The target is the histidine-containing phosphotransfer protein from Phaseoleae.

Target sequence: MSIYALKFQTHNFIRSMLDDGLVNEQFVYHETARLHPLRRDALLRAVTTYCLASKGLFSAITILLEQQQVDFERVTDLARGLYTRSSSIGAERVKHACAELIQASERKDKDNCSLSLYWTKNRFSCLRDKFETLVKMERSILDLENGQ

Starting minibinder: MNRLSKLLRLIFYLYGMRAYILDKLEKEANENGDDSEEIEKRIESIKEKFDAVMDRFSRIVSRVRRRRQ

In silico complex, binder last:
């Protein structure tokens, strides 16, 4: 498969994620950053960093919500971090679920924090599955570009 | 849709068009061995034109995004 055929296949995959509402136009910024010769891995790095950071934030929030006394200020801070990262990469559905978690945490509502965390993880899991496929395509493009 | 989102959408469409056209031309060059040099010159010319336009829009996007931060 030629590099241009692979790039078109990857473009169509991203288009499907945009059409399905999994990502918004902010995600395209990360794709366009790879057009610069010194930043060919920008999309791969952005996606990988987002998934790793989000996994850590989910783990930390889970631990906090399992405490007998919940530190809702800390939950709010971590949830805002996840909201900001999701907004930056264009993860619209994760961002919106995270906003509900922030609101529940601000009103110190432990049950709704747990529920909102569950839905945020669910939205993230769906997106991560698509991102894992995208990472494979992007690695193949980078291998072709570097294996000249 | 705001100005930044419209620019990003335009760049996205141009990227897809570039990949599609170059794939078709590269396949054509591989099929026409006797004419491959002329087709390859055409491919390079189209690539340079797309890259110039996309680079210009990417610089505009970067400038607009920095102003919002």
């Amino acid at each position: 498969m030629s590099i241009y055929a692979l790039k078109f296949q990857t473009h169509n995959f991203i288009r499907s994620m945009l059409d399905d509402g999994l990502v918004n136009e902010q995600f395209v910024y990360h794709e366009t950053a790879r057009l610069h010769p010194l930043r060919r891995d920008a999309l791969l790095r952005a996606v990988t960093t987002y998934c790793l950071a989000s996994k850590g934030l989910f783990s930390a929030i889970t631990i906090l919500l399992e405490q007998q006394q919940v530190d809702f200020e800390r939950v709010t801070d971590l949830a805002r971090g996840l909201y900001t990262r999701s907004s930056s990469i264009g993860a619209e559905r994760v961002k919106h679920a995270c906003a509900e978690l922030i609101q529940a945490s601000e009103r110190k509502d432990k049950d709704n924090c747990s529920l909102s965390l569950y839905w945020t993880k669910n939205r993230f899991s769906c997106l991560r599955d698509k991102f894992e496929t995208l990472v494979k395509m992007e690695r193949s493009i980078l291998d072709l570009e570097n294996g000249q | 849709m705001n100005r930044l989102s419209k620019l990003l959408r335009l760049i996205f469409y141009l990227y897809g068009m570039r990949a599609y056209i170059l794939d078709k031309l590269e396949k054509e060059a591989n099929e026409n061995g006797d004419d491959s040099e002329e087709i390859e010159k055409r491919i390079e010319s189209i690539k340079e034109k797309f890259d110039a336009v996309m680079d210009r829009f990417s610089r505009i996007v970067s400038r607009v995004r920095r102003r919002r931060q």

All structures and binding effects described here were computed rather than measured, and may be mistaken.

## Ala19Phe

Replacing Ala19, in the binder's first helix, with phenylalanine was predicted to weaken binding. Alanine rested against the target's Lys7 and Phe8, and the ring kept both while also reaching Tyr4. Elsewhere, binder Arg9 gained contacts, but Leu8, Ile11 and Tyr15 lost theirs with the target's Val28, Thr32 and Arg34, respectively. The bulky ring may have shifted how the helix sat. The starting design remained the incumbent, the best so far.

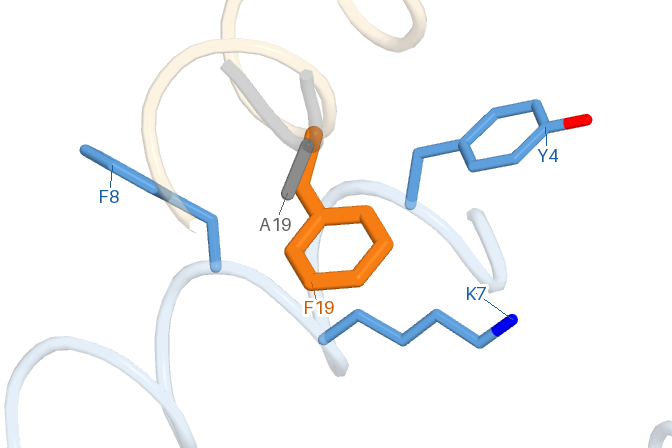
Ala19Phe beside target Tyr4, Lys7 and Phe8, with the old side chain gray, the new one orange and target residues blue. Here and below, any dashes link polar atoms that lie close in one sampled model; a bond that most other predictions lack is treated as absent in the text.

## Leu8Ile

With Leu8Ile, also in the first helix, computed binding went up. Leucine touched the target's Glu25, Val28 and Tyr29, while isoleucine kept only Val28 and Tyr29. Binder Arg9 gained contact with target Leu18, as binder Phe12 and Tyr15 gave up some packing. These trades don't obviously explain the gain, though isoleucine branches closer to the backbone and may have fitted this hydrophobic patch better. This design became the incumbent.

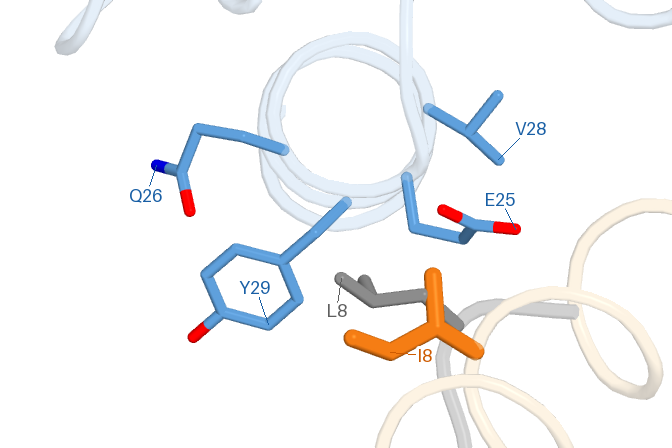
Leu8Ile with target Glu25, Gln26, Val28 and Tyr29.

## Ile8Asn

Predicted affinity decreased when the new Ile8 became asparagine. The amide stayed against the target's Val28 and Tyr29 and added hydrogen bonds to Thr32 and the Val28 backbone. A polar group must shed water to enter an interface, and the new bonds probably did not repay that cost and the loss of hydrophobic surface. Ile8 stayed.

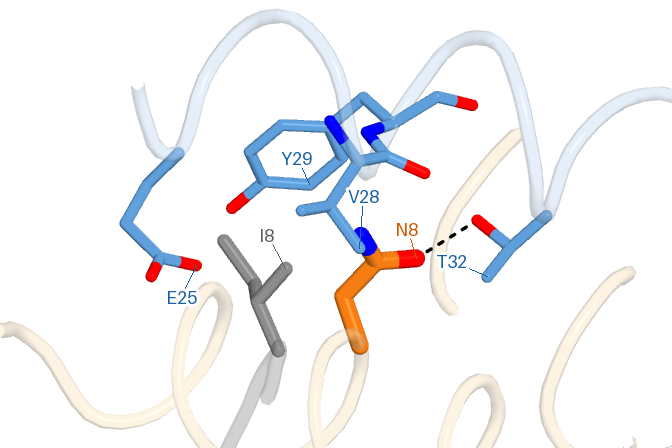
Ile8Asn among target Glu25, Val28, Tyr29 and Thr32.

## Arg9Gly

The Arg9Gly change was predicted to impair binding severely. Arginine had lain against the target's Leu18 and formed a salt bridge with its Glu25. With glycine, the binder could not be placed reliably, so there were no new contacts to compare. Losing the charge pair is a plausible cause, as is glycine's tendency to destabilize helices. The change was dropped.

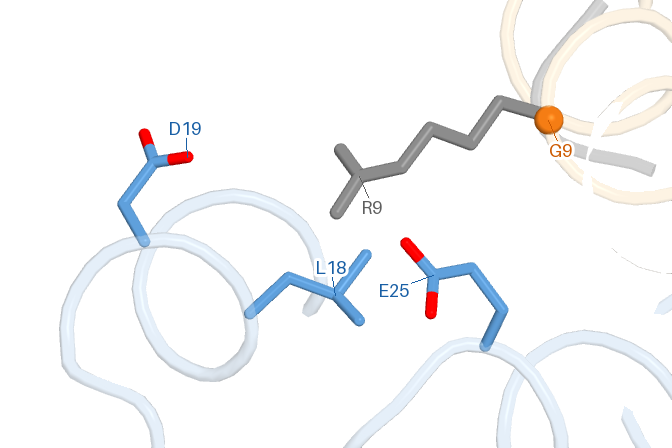
Arg9Gly near target Leu18, Asp19 and Glu25.

## Glu26Gln

Swapping binder Glu26 for glutamine left computed binding about the same. Glutamate had hydrogen-bonded to the target's Ser2 and leaned on Tyr4, whereas the neutral amide only grazed Tyr4. Neither the charge nor that bond appeared to contribute much, and the incumbent stood.

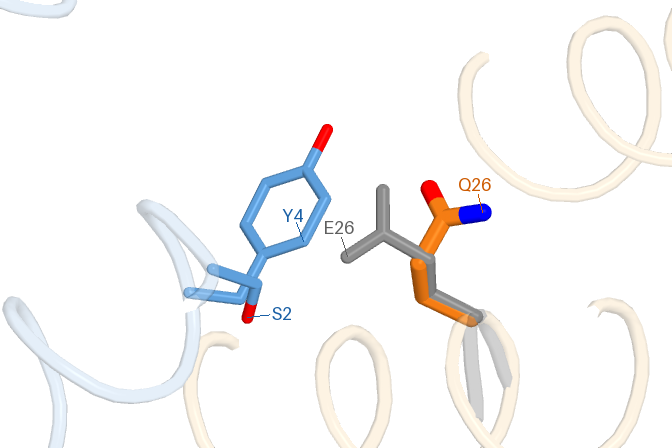
Glu26Gln next to target Ser2 and Tyr4.

## Ala19Val

Computed binding went down with Ala19Val. Valine met the same target residues as alanine, Lys7 and Phe8, and an unfavorable approach between binder Arg18 and target Lys7 disappeared, so the contacts don't account for the decline. Valine's branched shape may have sat awkwardly here, and it also favors helices less than alanine does. Ala19 was retained.

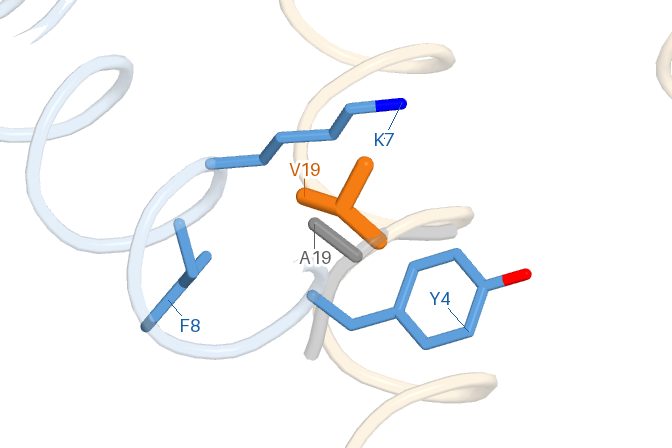
Ala19Val with target Tyr4, Lys7 and Phe8.

## Ser5Lys

Ser5Lys made no appreciable difference to predicted affinity. Both side chains touched the target's Glu25, but lysine formed no salt bridge with it, a reminder that neighboring opposite charges need not pair up. The incumbent kept its serine.

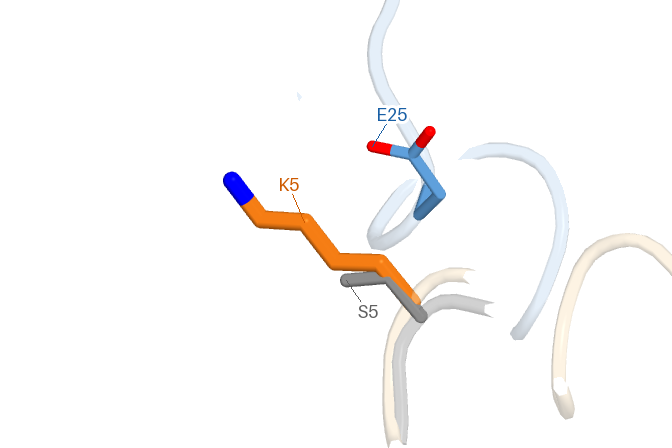
Ser5Lys beside target Glu25.

## Asn2Ser

Predicted binding held steady with Asn2Ser, in a loop at the start of the binder. Neither small polar residue made lasting contact with the target, and the change was not carried forward.

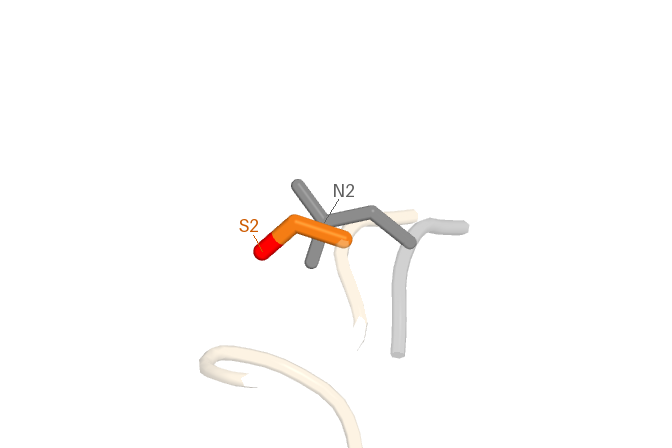
Asn2Ser, with no target residue near enough to draw.

## Ile11Asn

Turning Ile11 of the first helix into asparagine left predicted affinity essentially unchanged. Isoleucine had rested on the target's Thr32, which asparagine only brushed. That suggests the hydrophobic contact was worth little here, unlike at binder position 8. The incumbent remained in place.

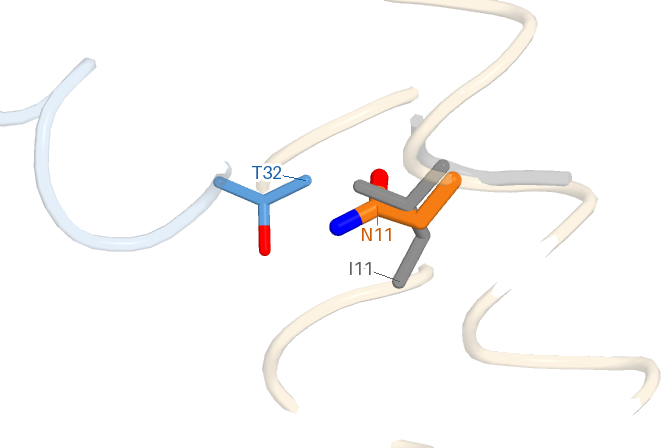
Ile11Asn next to target Thr32.

## Phe12Gln

Computed binding fell sharply with Phe12Gln. The binder's ring had nestled among the target's His11, Ile14, Arg15 and Val28, and no dependable bound arrangement emerged without it. A flexible, polar amide presumably could not replace a broad aromatic surface in the middle of the interface. Phe12 stayed.

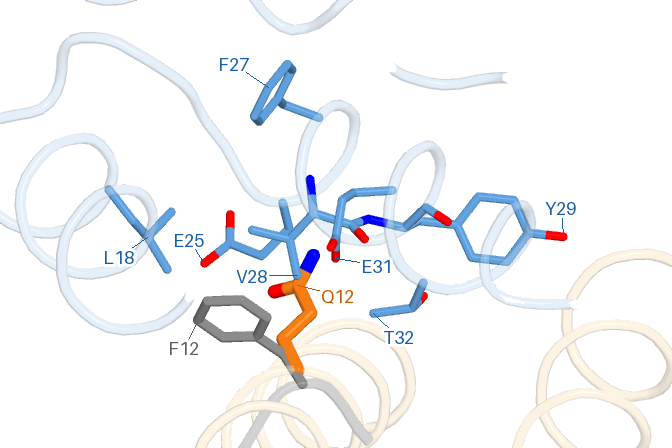
Phe12Gln laid onto the earlier design's pose, with target residues including Leu18, Val28 and Glu31.

## Arg42Lys

In the binder's second helix, Arg42Lys was predicted to have little effect on binding. It preserved the positive charge, and neither side chain engaged the target consistently. The change was set aside.

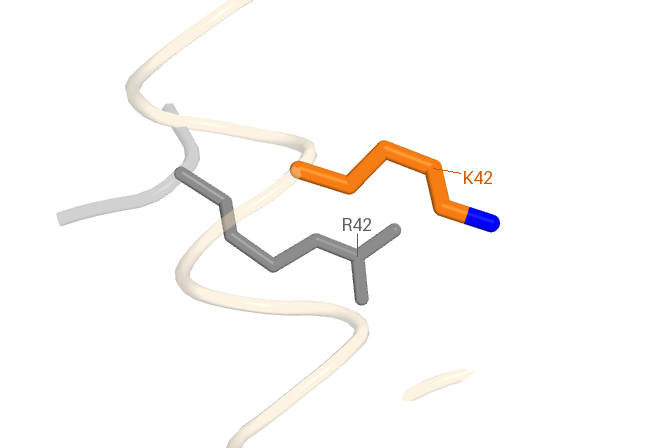
Arg42Lys, with no target residue within drawing range.

## Arg65Lys

The Arg65Lys design roughly matched the incumbent in computed binding. Near the end of the second helix, lysine lay against the target's Tyr29 as arginine had. Either long, positively charged side chain seemed able to cover that ring, and arginine was retained.

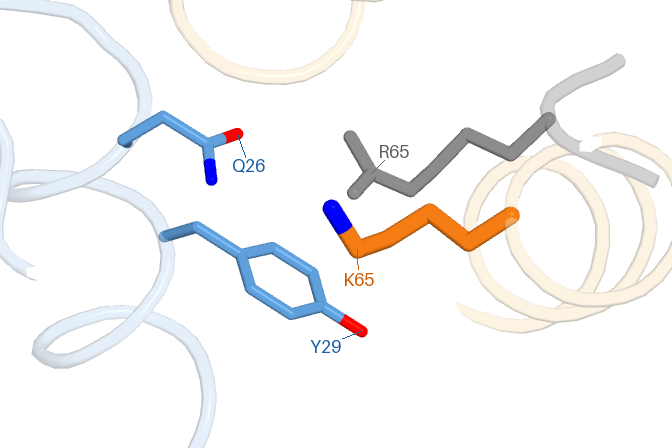
Arg65Lys near target Gln26 and Tyr29.

## Glu26Asn

Predicted affinity hardly moved with Glu26Asn. Although shorter and uncharged, asparagine preserved the hydrogen bond to target Ser2 and the contact with Tyr4, while binder Asp23 lost its own bond to Ser2. Together with the glutamine result, this pointed to a tolerant position. Glu26 remained.

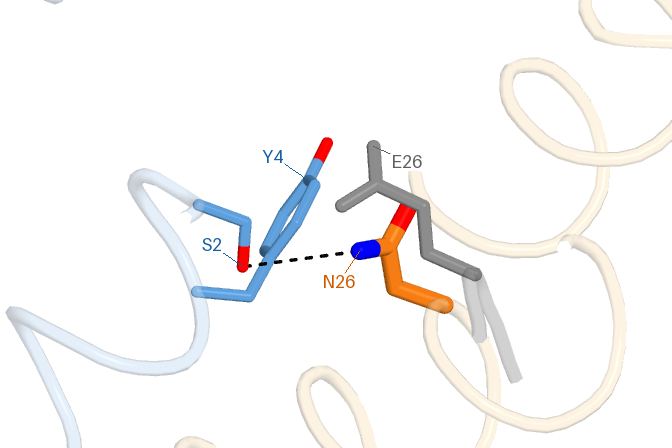
Glu26Asn with target Ser2 and Tyr4.

## Ile11Arg

Ile11Arg was predicted to strengthen binding. Arginine maintained isoleucine's contact with the target's Thr32 and added a hydrogen bond to it, while binder Ile8 picked up target Glu25. Arginine's long hydrocarbon stem and polar tip may suit threonine, which offers both a methyl and a hydroxyl group. This design, carrying Ile8 and Arg11, became the incumbent.

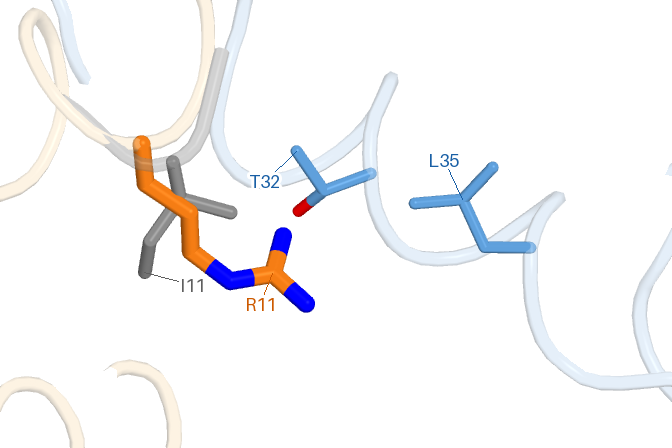
Ile11Arg beside target Thr32 and Leu35.

## Ala19Glu

On the new incumbent, Ala19Glu left computed binding about level. Like alanine, glutamate touched the target's Lys7 and Phe8, with no salt bridge to the lysine. Size alone therefore seemed not to explain the earlier losses here, and a flexible, polar chain may adapt where a ring or a branched hydrophobe cannot. Alanine was kept.

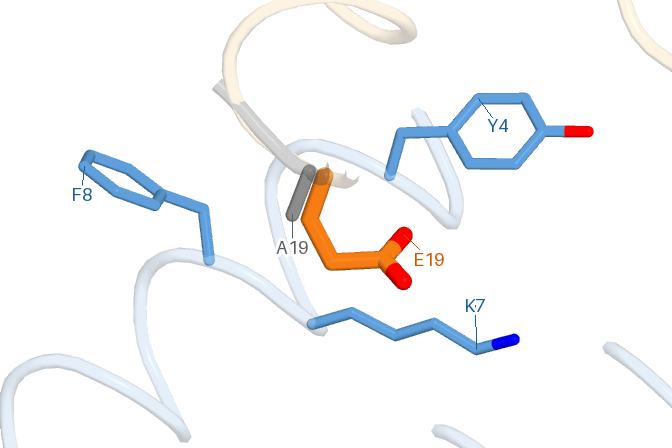
Ala19Glu among target Tyr4, Lys7 and Phe8.

## Arg11Gln

Predicted affinity decreased with Arg11Gln. Glutamine still touched and hydrogen-bonded to the target's Thr32, so that bond alone could not explain arginine's advantage. Greater reach or positive charge may have mattered, though the contacts don't settle which. Arg11 stayed.

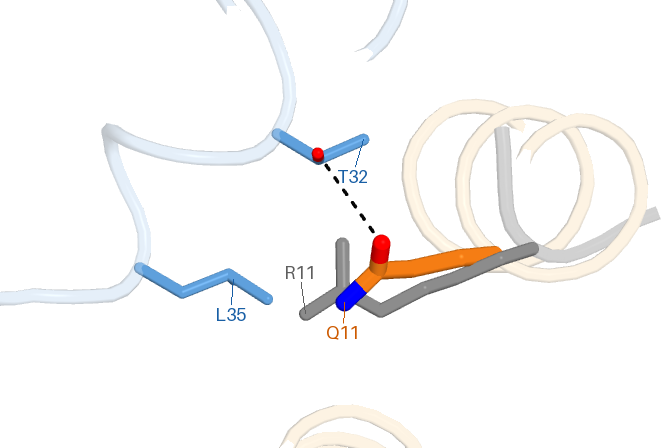
Arg11Gln with target Thr32 and Leu35.

## Ala19Phe with Ile8 and Arg11

Tried in a binder now carrying Ile8 and Arg11, Ala19Phe was again predicted to impair binding. This time the ring reached only the target's Lys7 and Phe8, as alanine already did. The contacts showed no cause, but a loss in both backgrounds suggests that the ring fitted this spot poorly. The change was discarded.

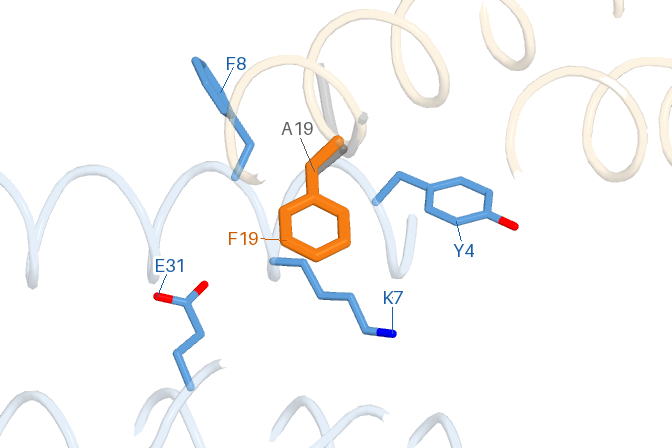
Ala19Phe near target Tyr4, Lys7, Phe8 and Glu31.

## The resulting design

The best design overall combined Leu8Ile and Ile11Arg, and its predicted binding was far stronger than that of the starting minibinder.

Final sequence: MNRLSKLIRLRFYLYGMRAYILDKLEKEANENGDDSEEIEKRIESIKEKFDAVMDRFSRIVSRVRRRRQ

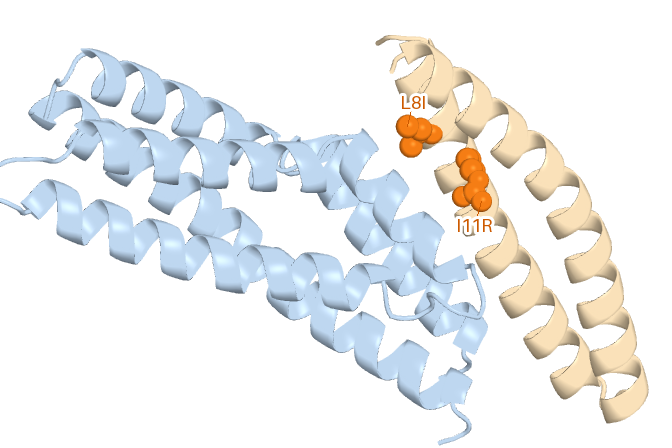
The final complex, with the target pale blue, the binder pale orange and side chains that differ from the start as orange spheres.

## What this target wants

The predictions favor a binder whose first helix carries most of the interface. They depend most clearly on an aromatic Phe12 against the target's His11, Ile14, Arg15 and Val28, and on Arg9, which in the final model formed salt bridges with the target's Asp19 and Glu25. Only one replacement was tried at each, so gentler substitutions remain untested.

At binder position 8, the predictions favor a hydrophobic side chain, with isoleucine ahead of leucine, although its packing in the final model was with target Glu25 rather than Val28 and Tyr29. At position 11, facing target Thr32, they favor arginine. At position 19, against target Lys7 and Phe8, alanine is enough and glutamate is tolerated. Binder positions 2, 5, 26, 42 and 65 were indifferent to the changes tried.

The changes to avoid, by these predictions, are glycine at binder position 9, glutamine at 11 or 12, asparagine at 8, and valine or phenylalanine at 19. Extra hydrogen bonds were no guarantee of better computed binding, and the shape and character of each side chain appeared to matter more.